# Mutating a minibinder against a mannitol phosphotransferase IIA component

The target is the mannitol-specific phosphotransferase enzyme IIA component from Eubacteriales, or possibly one domain of it.

Target sequence: MFFKNKKKEEKKELLYRENIRVNCKSASKEEVIRQVGEMLVKSGYVDEPYVDAMVEREKSFSTFMGNGLALPHGVEAAKKDIKASGIAVMTFPEGVDWEGSTVNVVIGIAGVGEEHLEILSIIAEKMLDDTVAERLAKGDVDEVYAILTGKQFGDMSRGK

The binder is a helical miniprotein of 63 residues.

Starting binder sequence: MESRRERLYRIGDRVIEEMERQGEIKDKELRRALRSFRRAVRNGDKEEAFLALIPLIILYKRR

Structure prediction before any mutation:
Amino acid sequence: MFFKNKKKEEKKELLYRENIRVNCKSASKEEVIRQVGEMLVKSGYVDEPYVDAMVEREKSFSTFMGNGLALPHGVEAAKKDIKASGIAVMTFPEGVDWEGSTVNVVIGIAGVGEEHLEILSIIAEKMLDDTVAERLAKGDVDEVYAILTGKQFGDMSRGK
Amino acid sequence: MESRRERLYRIGDRVIEEMERQGEIKDKELRRALRSFRRAVRNGDKEEAFLALIPLIILYKRR
């Protein structure tokens, strides 16, 4: 049992339901980025300096993706403040002003190493489908969780 | 086997090619996304370039 060289159970899941907040009250872009960043801190994905990095990254290059989506994340230099890969989600039925565009779904992203781009890729691929974007903006916690993870509702078509 | 990122880059290349065939881009969000993509490519920032490619794909497909 001891000295075994196998995967440990230390790896966090990328998303837990407690990291999904639906029907949030609108606020300024910067406030929203800080709120989603603090969710990442509270869940142990990042240290506090990463939240400031998310705000600074948005100033130089907006993370608006279209389809009411924004993906705040830190710059490369801030990756030292990432403890584990994970995301946090906030939805805003009334929308958040994002430099003249409207955002209804904000997903804060932290990725260790190459996982950063992989997480972005997964979300981007899902958001190519306009119906997915609408379901995320309007769904409850369980629906948002299912769309973003796929695991719990299991790619039920594949499993059958 | 093509990775997810490779697939998204391939889709993005097709979108850019189609946009170049169509000429003037009137959609302000799409023009902004294209400028951001070109800037990220010029800067050699791999992460910024991938991130900027995503809105090009999304906004173009919504047309």
């Amino acid at each position: 049992m001891f000295f075994k060289n196998k995967k440990k159970e230390e790896k966090k899941e990328l998303l837990y339901r407690e990291n999904i907040r639906v029907n949030c009250k609108s606020a300024s872009k910067e406030e929203v980025i800080r709120q989603v960043g603090e969710m990442l801190v509270k869940s142990g994905y990042v240290d506090e300096p990463y939240v400031d990095a998310m705000v600074e990254r948005e100033k130089s290059f907006s993370t608006f993706m279209g389809n009411g989506l924004a993906l705040p994340h830190g710059v490369e230099a801030a990756k030292k403040d990432i403890k584990a890969s994970g995301i946090a989600v906030m939805t805003f039925p009334e929308g958040v002003d994002w430099e003249g565009s409207t955002v209804n779904v904000v997903i804060g992203i932290a990725g260790v190493g190459e996982e950063h781009l992989e997480i972005l890729s997964i979300i981007a691929e899902k958001m190519l489908d306009d119906t997915v974007a609408e379901r995320l903006a309007k769904g409850d916690v369980d629906e948002v969780y299912a769309i973003l993870t796929g695991k719990q509702f299991g790619d039920m078509s594949r499993g059958k | 086997m093509e990775s997810r990122r490779e697939r998204l880059y391939r889709i993005g290349d097709r979108v850019i090619e189609e946009m170049e065939r169509q000429g003037e881009i009137k959609d302000k969000e799409l023009r902004r996304a294209l400028r951001s993509f070109r800037r990220a490519v010029r800067n050699g920032d791999k992460e910024e370039a991938f991130l900027a490619l995503i809105p090009l794909i999304i906004l173009y497909k919504r047309r």

The site lies along a helical stretch of the target, where L117, L120, A124 and L128 sit among the acidic E114, E118 and E125. It extends over nearby loops carrying F61, M65, N67 and H73. All structures and changes in binding described here come from a computational model, and none is measured. Each variant is made from, and compared with, the template, meaning the best design up to that point.

## R4M

R4M, in the binder's first helix, is expected to reduce affinity. R4 forms salt bridges with target E118 and E125 while lying against S121, I122 and E125. Methionine keeps the packing but cannot pair with the acids, which suggests that the positive charge matters here. The starting design remains the template.

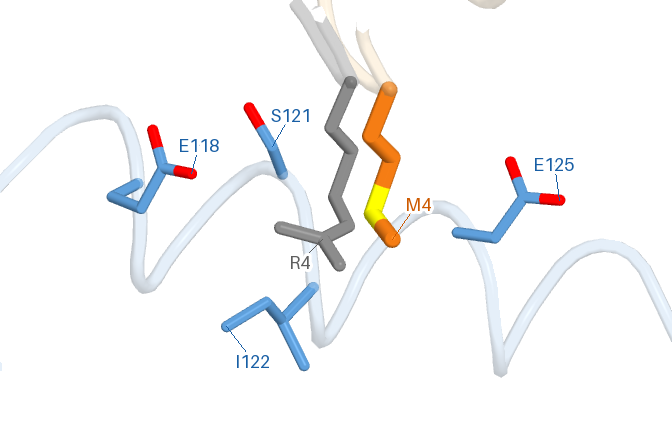
R4M beside target E118, S121, I122 and E125, with the old side chain in gray, the new one in orange and target residues in blue. These views use one predicted model apiece and draw its polar contacts as dashes; only those that persist from model to model count as bonds in the text.

## L8F/P55V

The L8F/P55V variant is inferior by the score. In helix 1, L8 touches target S121, and phenylalanine extends that reach to A124, E125 and L128. In helix 3, valine meets target M65 just as proline does. Helix 2, however, loses the contacts of E29 with target F64 and S101, and the hydrogen bond from R39 to the target S60 backbone. These losses may outweigh the ring's wider coverage. Neither mutation is kept.

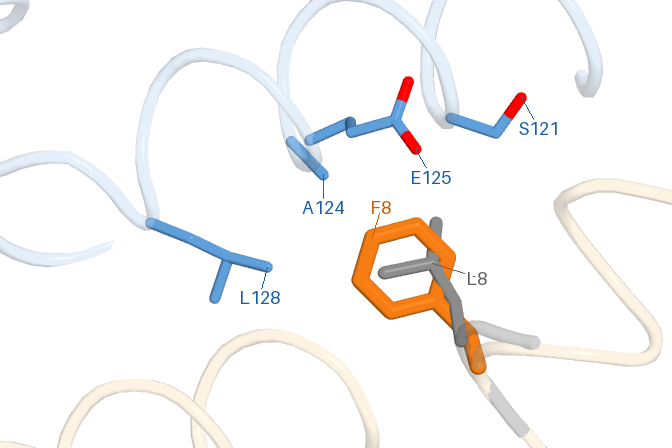
L8F with target S121, A124, E125 and L128.

## I58M

With I58M in helix 3, the binder is less likely to bind, by the model. Isoleucine rests against the target loop at M65, G66 and N67. Methionine retains M65 but turns toward M127 and L128, while binder I57 loses target L128 and binder L59 loses G66. The compact, branched side chain seems to fit this loop better than a long, flexible one, and I58 stays.

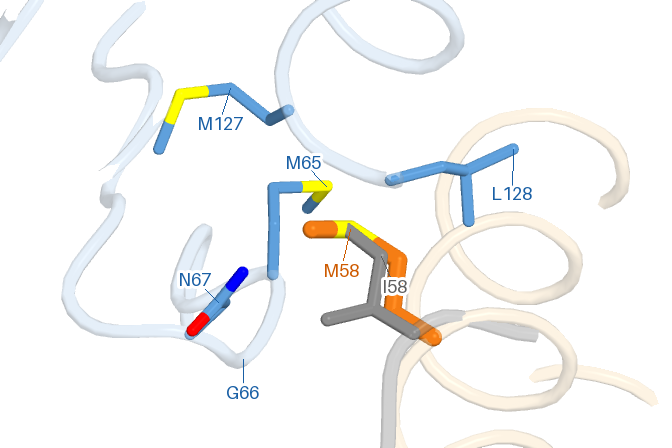
I58M with target M65, G66, N67, M127 and L128.

## F50S/I58L

F50S/I58L, both in helix 3, is expected to reduce affinity sharply. F50 covers target L117 and S121, whereas the small, polar serine reaches only L117. Leucine at 58 leaves the target's M65 loop for A124 and L128. The whole pose shifts: binder R62 gains a salt bridge with target D130, but R4 and L8 lose packing along the target helix. Either mutation could be behind the shift, and both are discarded.

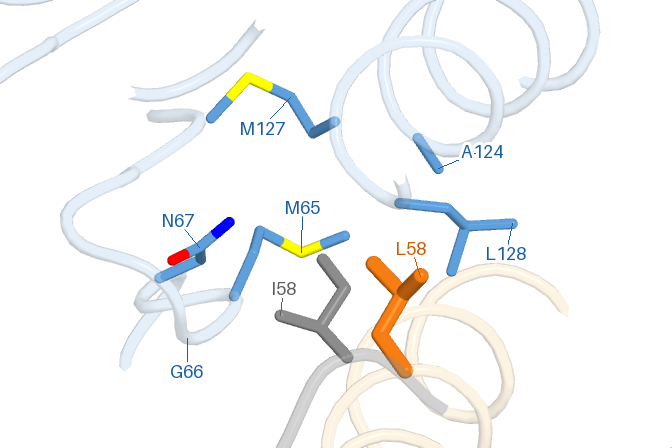
I58L with target M65, G66, N67, A124 and L128.

## L8M/E47Q

By the score, L8M/E47Q is inferior to the template. Methionine at 8 moves from target S121 to A124. E47, in helix 3, has mixed surroundings: it pairs with target K79 and touches L117, but sits near the like-charged E76. Glutamine removes both attraction and repulsion and hydrogen-bonds to target H116 instead. Binder R62 picks up target D130, while R39 loses S60 and E48 loses F61. No clear cause stands out, and the template is unchanged.

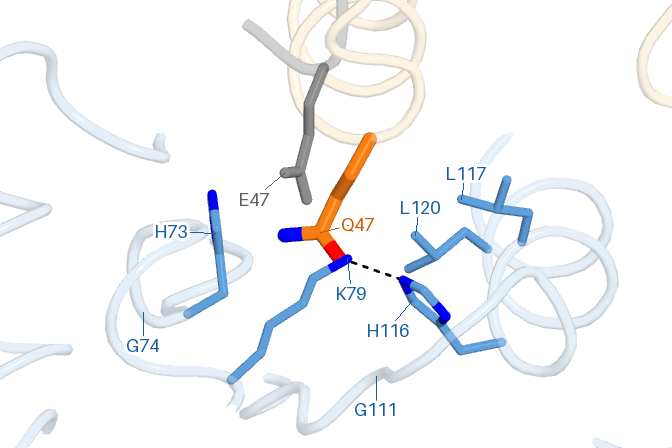
E47Q with target H73, K79, H116, L117 and L120.

## E47D/F50Y

The model rates E47D/F50Y as less likely to bind. The shorter aspartate still touches target L117 and stays close to E76, but loses the K79 salt bridge, so the repulsion probably goes uncompensated. Tyrosine keeps the contacts of F50 with target L117 and S121, while binder E48 loses target F61. The pair is set aside.

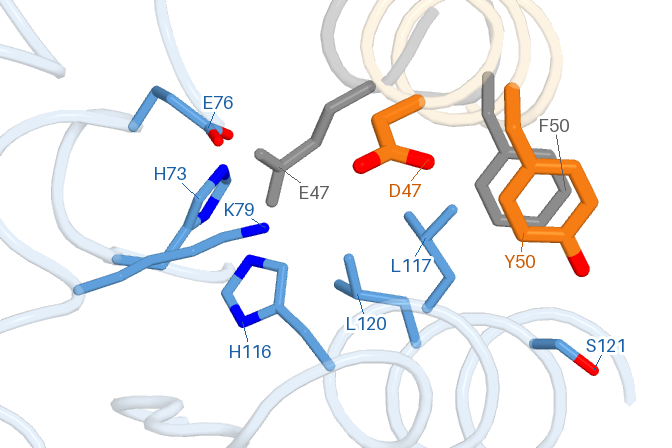
E47D and F50Y with target E76, K79, L117 and S121.

## F50Y

On its own, F50Y is expected to reduce affinity. The ring stays against target L117, and a hydrogen bond replaces the packing against S121. Nearby, binder I58 takes over target L128 from I57 and loses N67. The new bond may not repay the cost of moving a hydroxyl out of water. F50Y could thus account for the previous result without E47D, and phenylalanine stays.

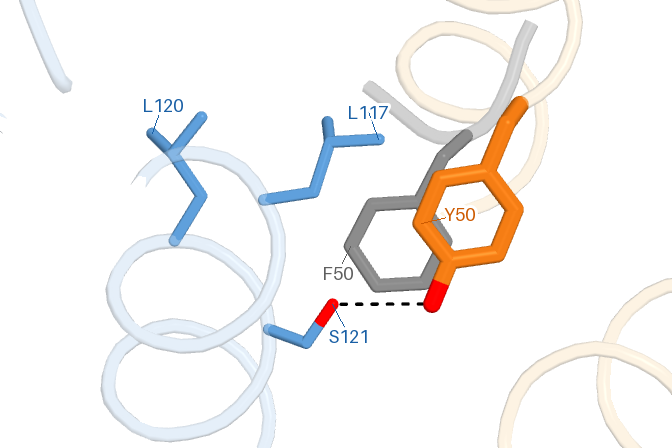
F50Y with target L117, L120 and S121.

## R5Y/E47L

R5Y/E47L scores as inferior. Tyrosine in helix 1 preserves the contact of R5 with target L117 but gives up its salt bridge to E114. Leucine at 47 trades target K79 and L117 for H116. Binder I58 gains target L128, but E29 and R39 in helix 2 lose their contacts. The missing charge pairs are a plausible cause, and neither mutation carries forward.

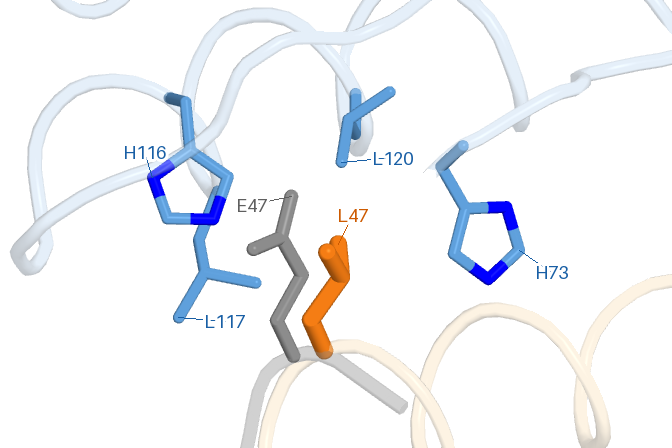
E47L with target H73, H116, L117 and L120, the old binder laid onto the new pose.

## I54V

Trimming a helix 3 side chain with I54V makes binding less likely, by the model. Valine touches the same target residues, M65 and A124. Elsewhere, binder K61 gains a hydrogen bond to the target L128 backbone and R39 loses its bond to S60. The contacts do not settle the reason, though the smaller side chain may fill this hydrophobic space less well. I54 is retained.

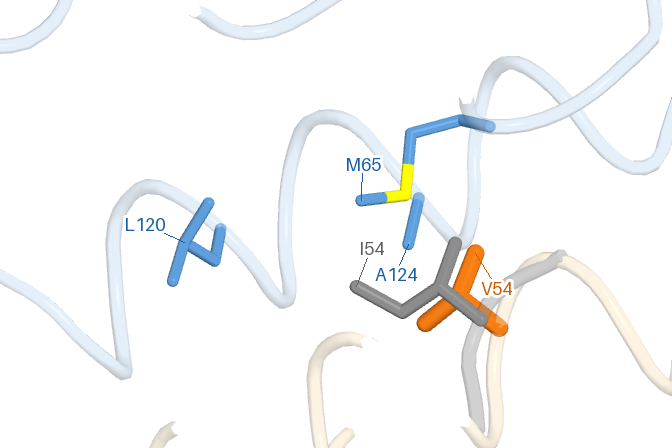
I54V with target M65, L120 and A124.

## K46E

K46E leaves predicted affinity about the same. Neither lysine nor glutamate at this helix 3 position makes a lasting contact with the target, which likely explains why a full charge reversal has so little effect. The template keeps K46.

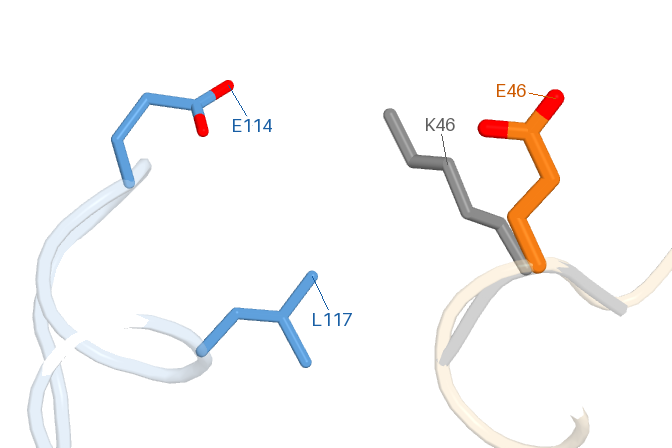
K46E with target E114 and L117.

## E47F/A52G

E47F/A52G is expected to enhance affinity. Phenylalanine gives up the salt bridge to target K79, escapes the repulsion from E76 and settles against H73, H116, L117 and L120. Histidine rings and leucines are natural partners for an aromatic side chain. Glycine at 52, also in helix 3, drops alanine's contact with target F61.

The neighbours adjust as well. Binder K46 now pairs with target E114, E48 hydrogen-bonds to H73, and L51 reaches L71, although R39, E48 and L59 lose their contacts with target S60, F61 and G66, respectively. The ring is an appealing explanation, but its effect cannot be separated from the glycine's. This variant becomes the template.

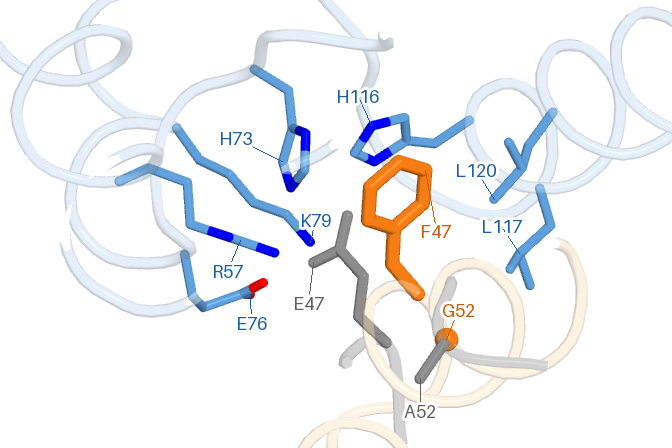
E47F and A52G with target R57, H73, E76, K79, H116, L117 and L120.

## F47L/E48A

F47L/E48A is far less likely to bind, by the model. In the template, F47 sits among the target's histidines and leucines, while E48 forms a salt bridge with target R57 and a hydrogen bond with H73. The mutations remove both the ring and the carboxylate, and the model can no longer place the binder reliably. There are no dependable new contacts to interpret, and the template stands.

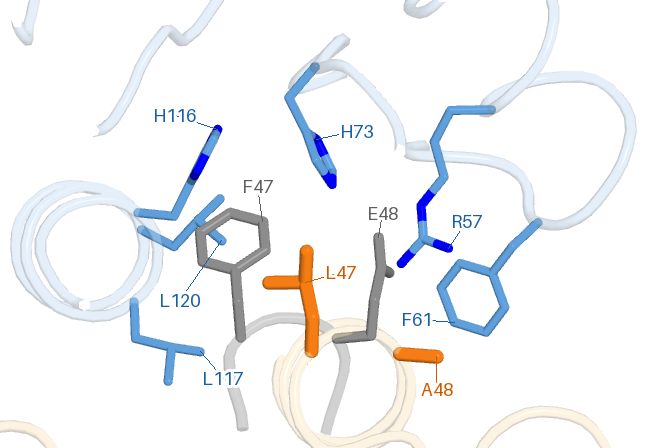
F47L and E48A with target R57, H73, H116, L117 and L120.

## L8F/F47A

The score marks L8F/F47A as inferior. Phenylalanine at 8 keeps target A124 and exchanges S121 for E125 and L128. Alanine at 47 only grazes target L117, leaving the rest of the patch that F47 covers. Binder K46, L51 and I54 also lose target E114, L71 and L120, respectively. This fits a useful role for F47, though L8F also appears in an earlier inferior variant and may contribute. Both are dropped.

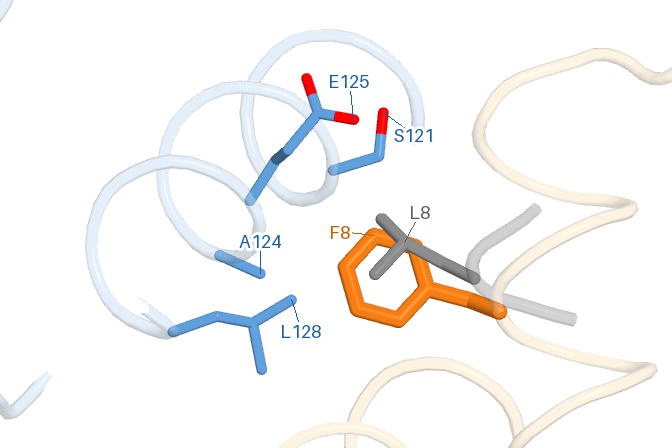
L8F with target S121, A124, E125 and L128.

## R4Y/K46F

A large reduction in affinity is expected for R4Y/K46F, and the binder's position becomes uncertain. In this template R4 pairs with target E118 and E125, and K46 with E114. Aromatic side chains can replace neither interaction, so lost attraction to the acidic helix is a reasonable inference, consistent with R4M. Both basic residues stay.

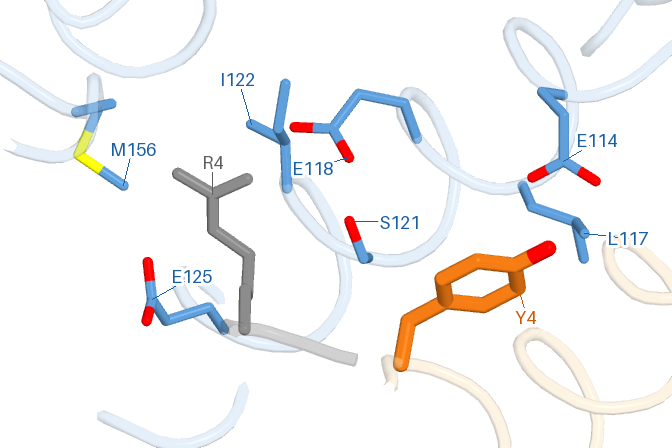
R4Y with target E114, E118, S121, I122 and E125, the variant laid onto the template's pose.

## R4D/E48Q

R4D/E48Q is far inferior by the score, again without a trustworthy binding arrangement. Aspartate would put a negative charge where R4 pairs with target E118 and E125. Glutamine at 48 could still make hydrogen bonds but cannot keep the salt bridge to target R57. Charge pairing is probably disrupted at both places, and the variant is not kept.

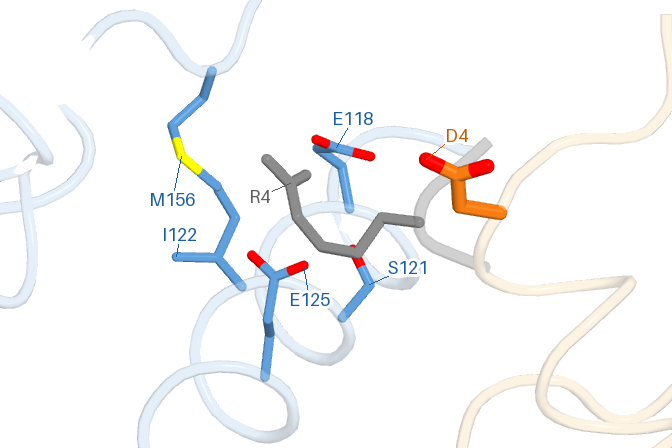
R4D with target E118, S121, I122 and E125, the variant laid onto the template's pose.

## R5E/R7V

With R5E/R7V in helix 1, binding is much less likely, by the model. Glutamate at 5 still touches target L117 but loses the salt bridge to E114. Valine at 7 has no persistent target contact, where arginine pairs with E125. Binder R4 also loses its packing against target E125, and I58 loses M65. The acidic surface appears to need positive partners, and the arginines remain.

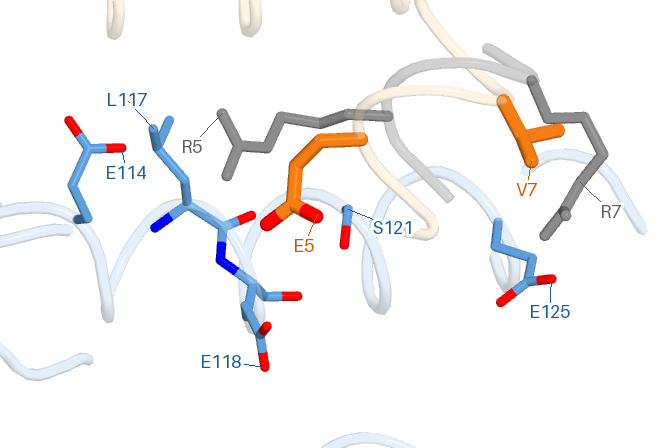
R5E and R7V with target E114, L117, E118, S121 and E125.

## P55A

P55A is superior by the score. Alanine touches target M65 as proline does, while binder L59 regains target G66 and L51 loses H73. These small changes hardly explain the gain, so the cause may lie in the backbone. Proline lacks the amide hydrogen that a helix uses for bonding, and alanine favors helices strongly. The earlier P55V also removes proline, but valine is less suited to helices and comes paired with L8F in that variant. P55A joins the template.

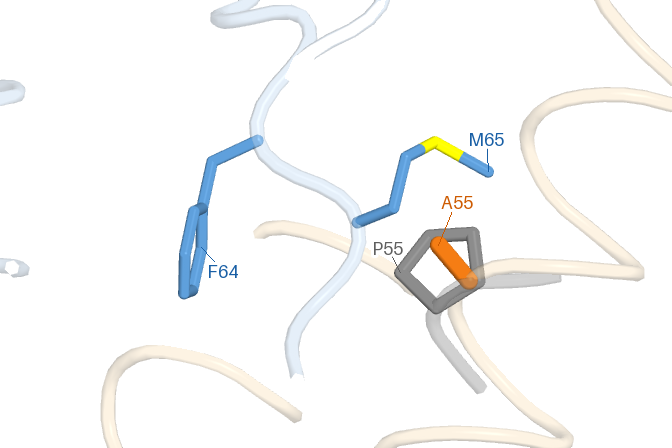
P55A with target F64 and M65.

## E48S/I57M

E48S/I57M is expected to reduce affinity greatly. E48 pairs with target R57 and hydrogen-bonds to H73, whereas the short, neutral serine only brushes R57. Further along helix 3, methionine preserves the contact of binder I57 with target L128. The visible loss is therefore at position 48, although I57M is never tested alone. The template keeps both of its residues.

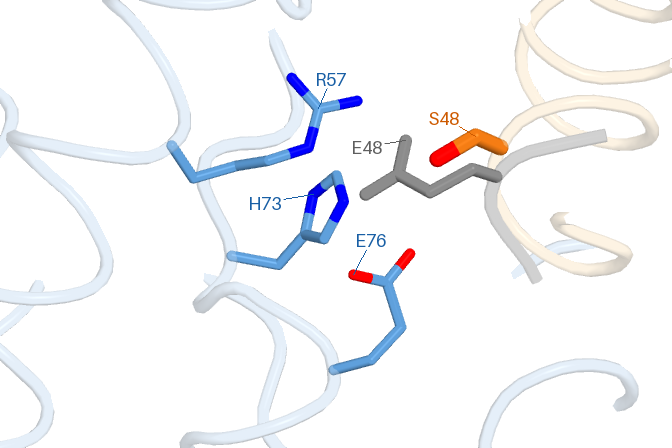
E48S with target R57, H73 and E76.

## R39E/R62Q

R39E/R62Q makes the binder more likely to bind, by the model. In helix 2, glutamate lies against target F61 as arginine does. At the end of helix 3, R62 makes only glancing contact with target N67, while glutamine nestles against it and hydrogen-bonds to both its side chain and its backbone. An amide can donate and accept hydrogen bonds, which suits asparagine.

Binder R32 also gains bonds to the backbone of target S62 and F64, and L59 reaches M65, while E48 loses its packing against H73. The added hydrogen bonds may explain the gain, but neither mutation can take sole credit. Both are kept.

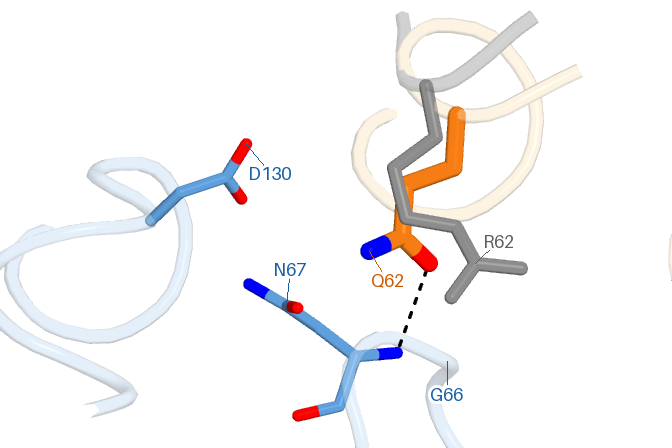
R62Q with target G66, N67 and D130.

## The resulting design

The best design overall carries R39E/E47F/A52G/P55A/R62Q. It is far superior to the starting design by the score, and its interface is predicted with confidence.

Final binder sequence: MESRRERLYRIGDRVIEEMERQGEIKDKELRRALRSFREAVRNGDKFEAFLGLIALIILYKQR

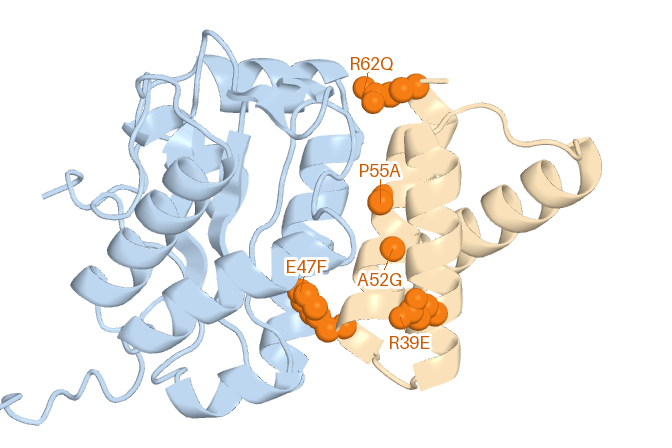
The final complex, with the target in pale blue, the binder in pale orange and the side chains that differ from the start as orange spheres.

## What this target wants from a binder

The predictions favor positive charge on helix 1, where binder R4, R5 and R7 meet target E114, E118 and E125. The evidence is clearest for R4, since methionine alone is inferior despite similar packing. On helix 3 they favor glutamate at 48, facing target R57 and H73. Every variant that replaces it fares far worse, though each carries a second mutation.

The hydrophobic centre of the interface is also on helix 3. The favored design has phenylalanine at 47 against target H73, H116 and L120, and another at 50 against L117, L120 and S121. Binder L51, I54 and I58 cover target M65 and its surroundings, with isoleucine preferred to valine at 54 and to methionine at 58. Alanine is preferred to proline at 55. At the edges, the best design uses glutamine at 62 to bond with target N67, and R32 to bond with the backbone of the neighbouring target loop.

The predictions argue against neutral or acidic replacements for the helix 1 arginines, a polar group at 50, and loss of the ring at 47 or the acid at 48. They also caution against judging a mutation by its new contacts alone, since the wider reach of F8 and the hydrogen bond of Y50 both occur in designs expected to bind less well.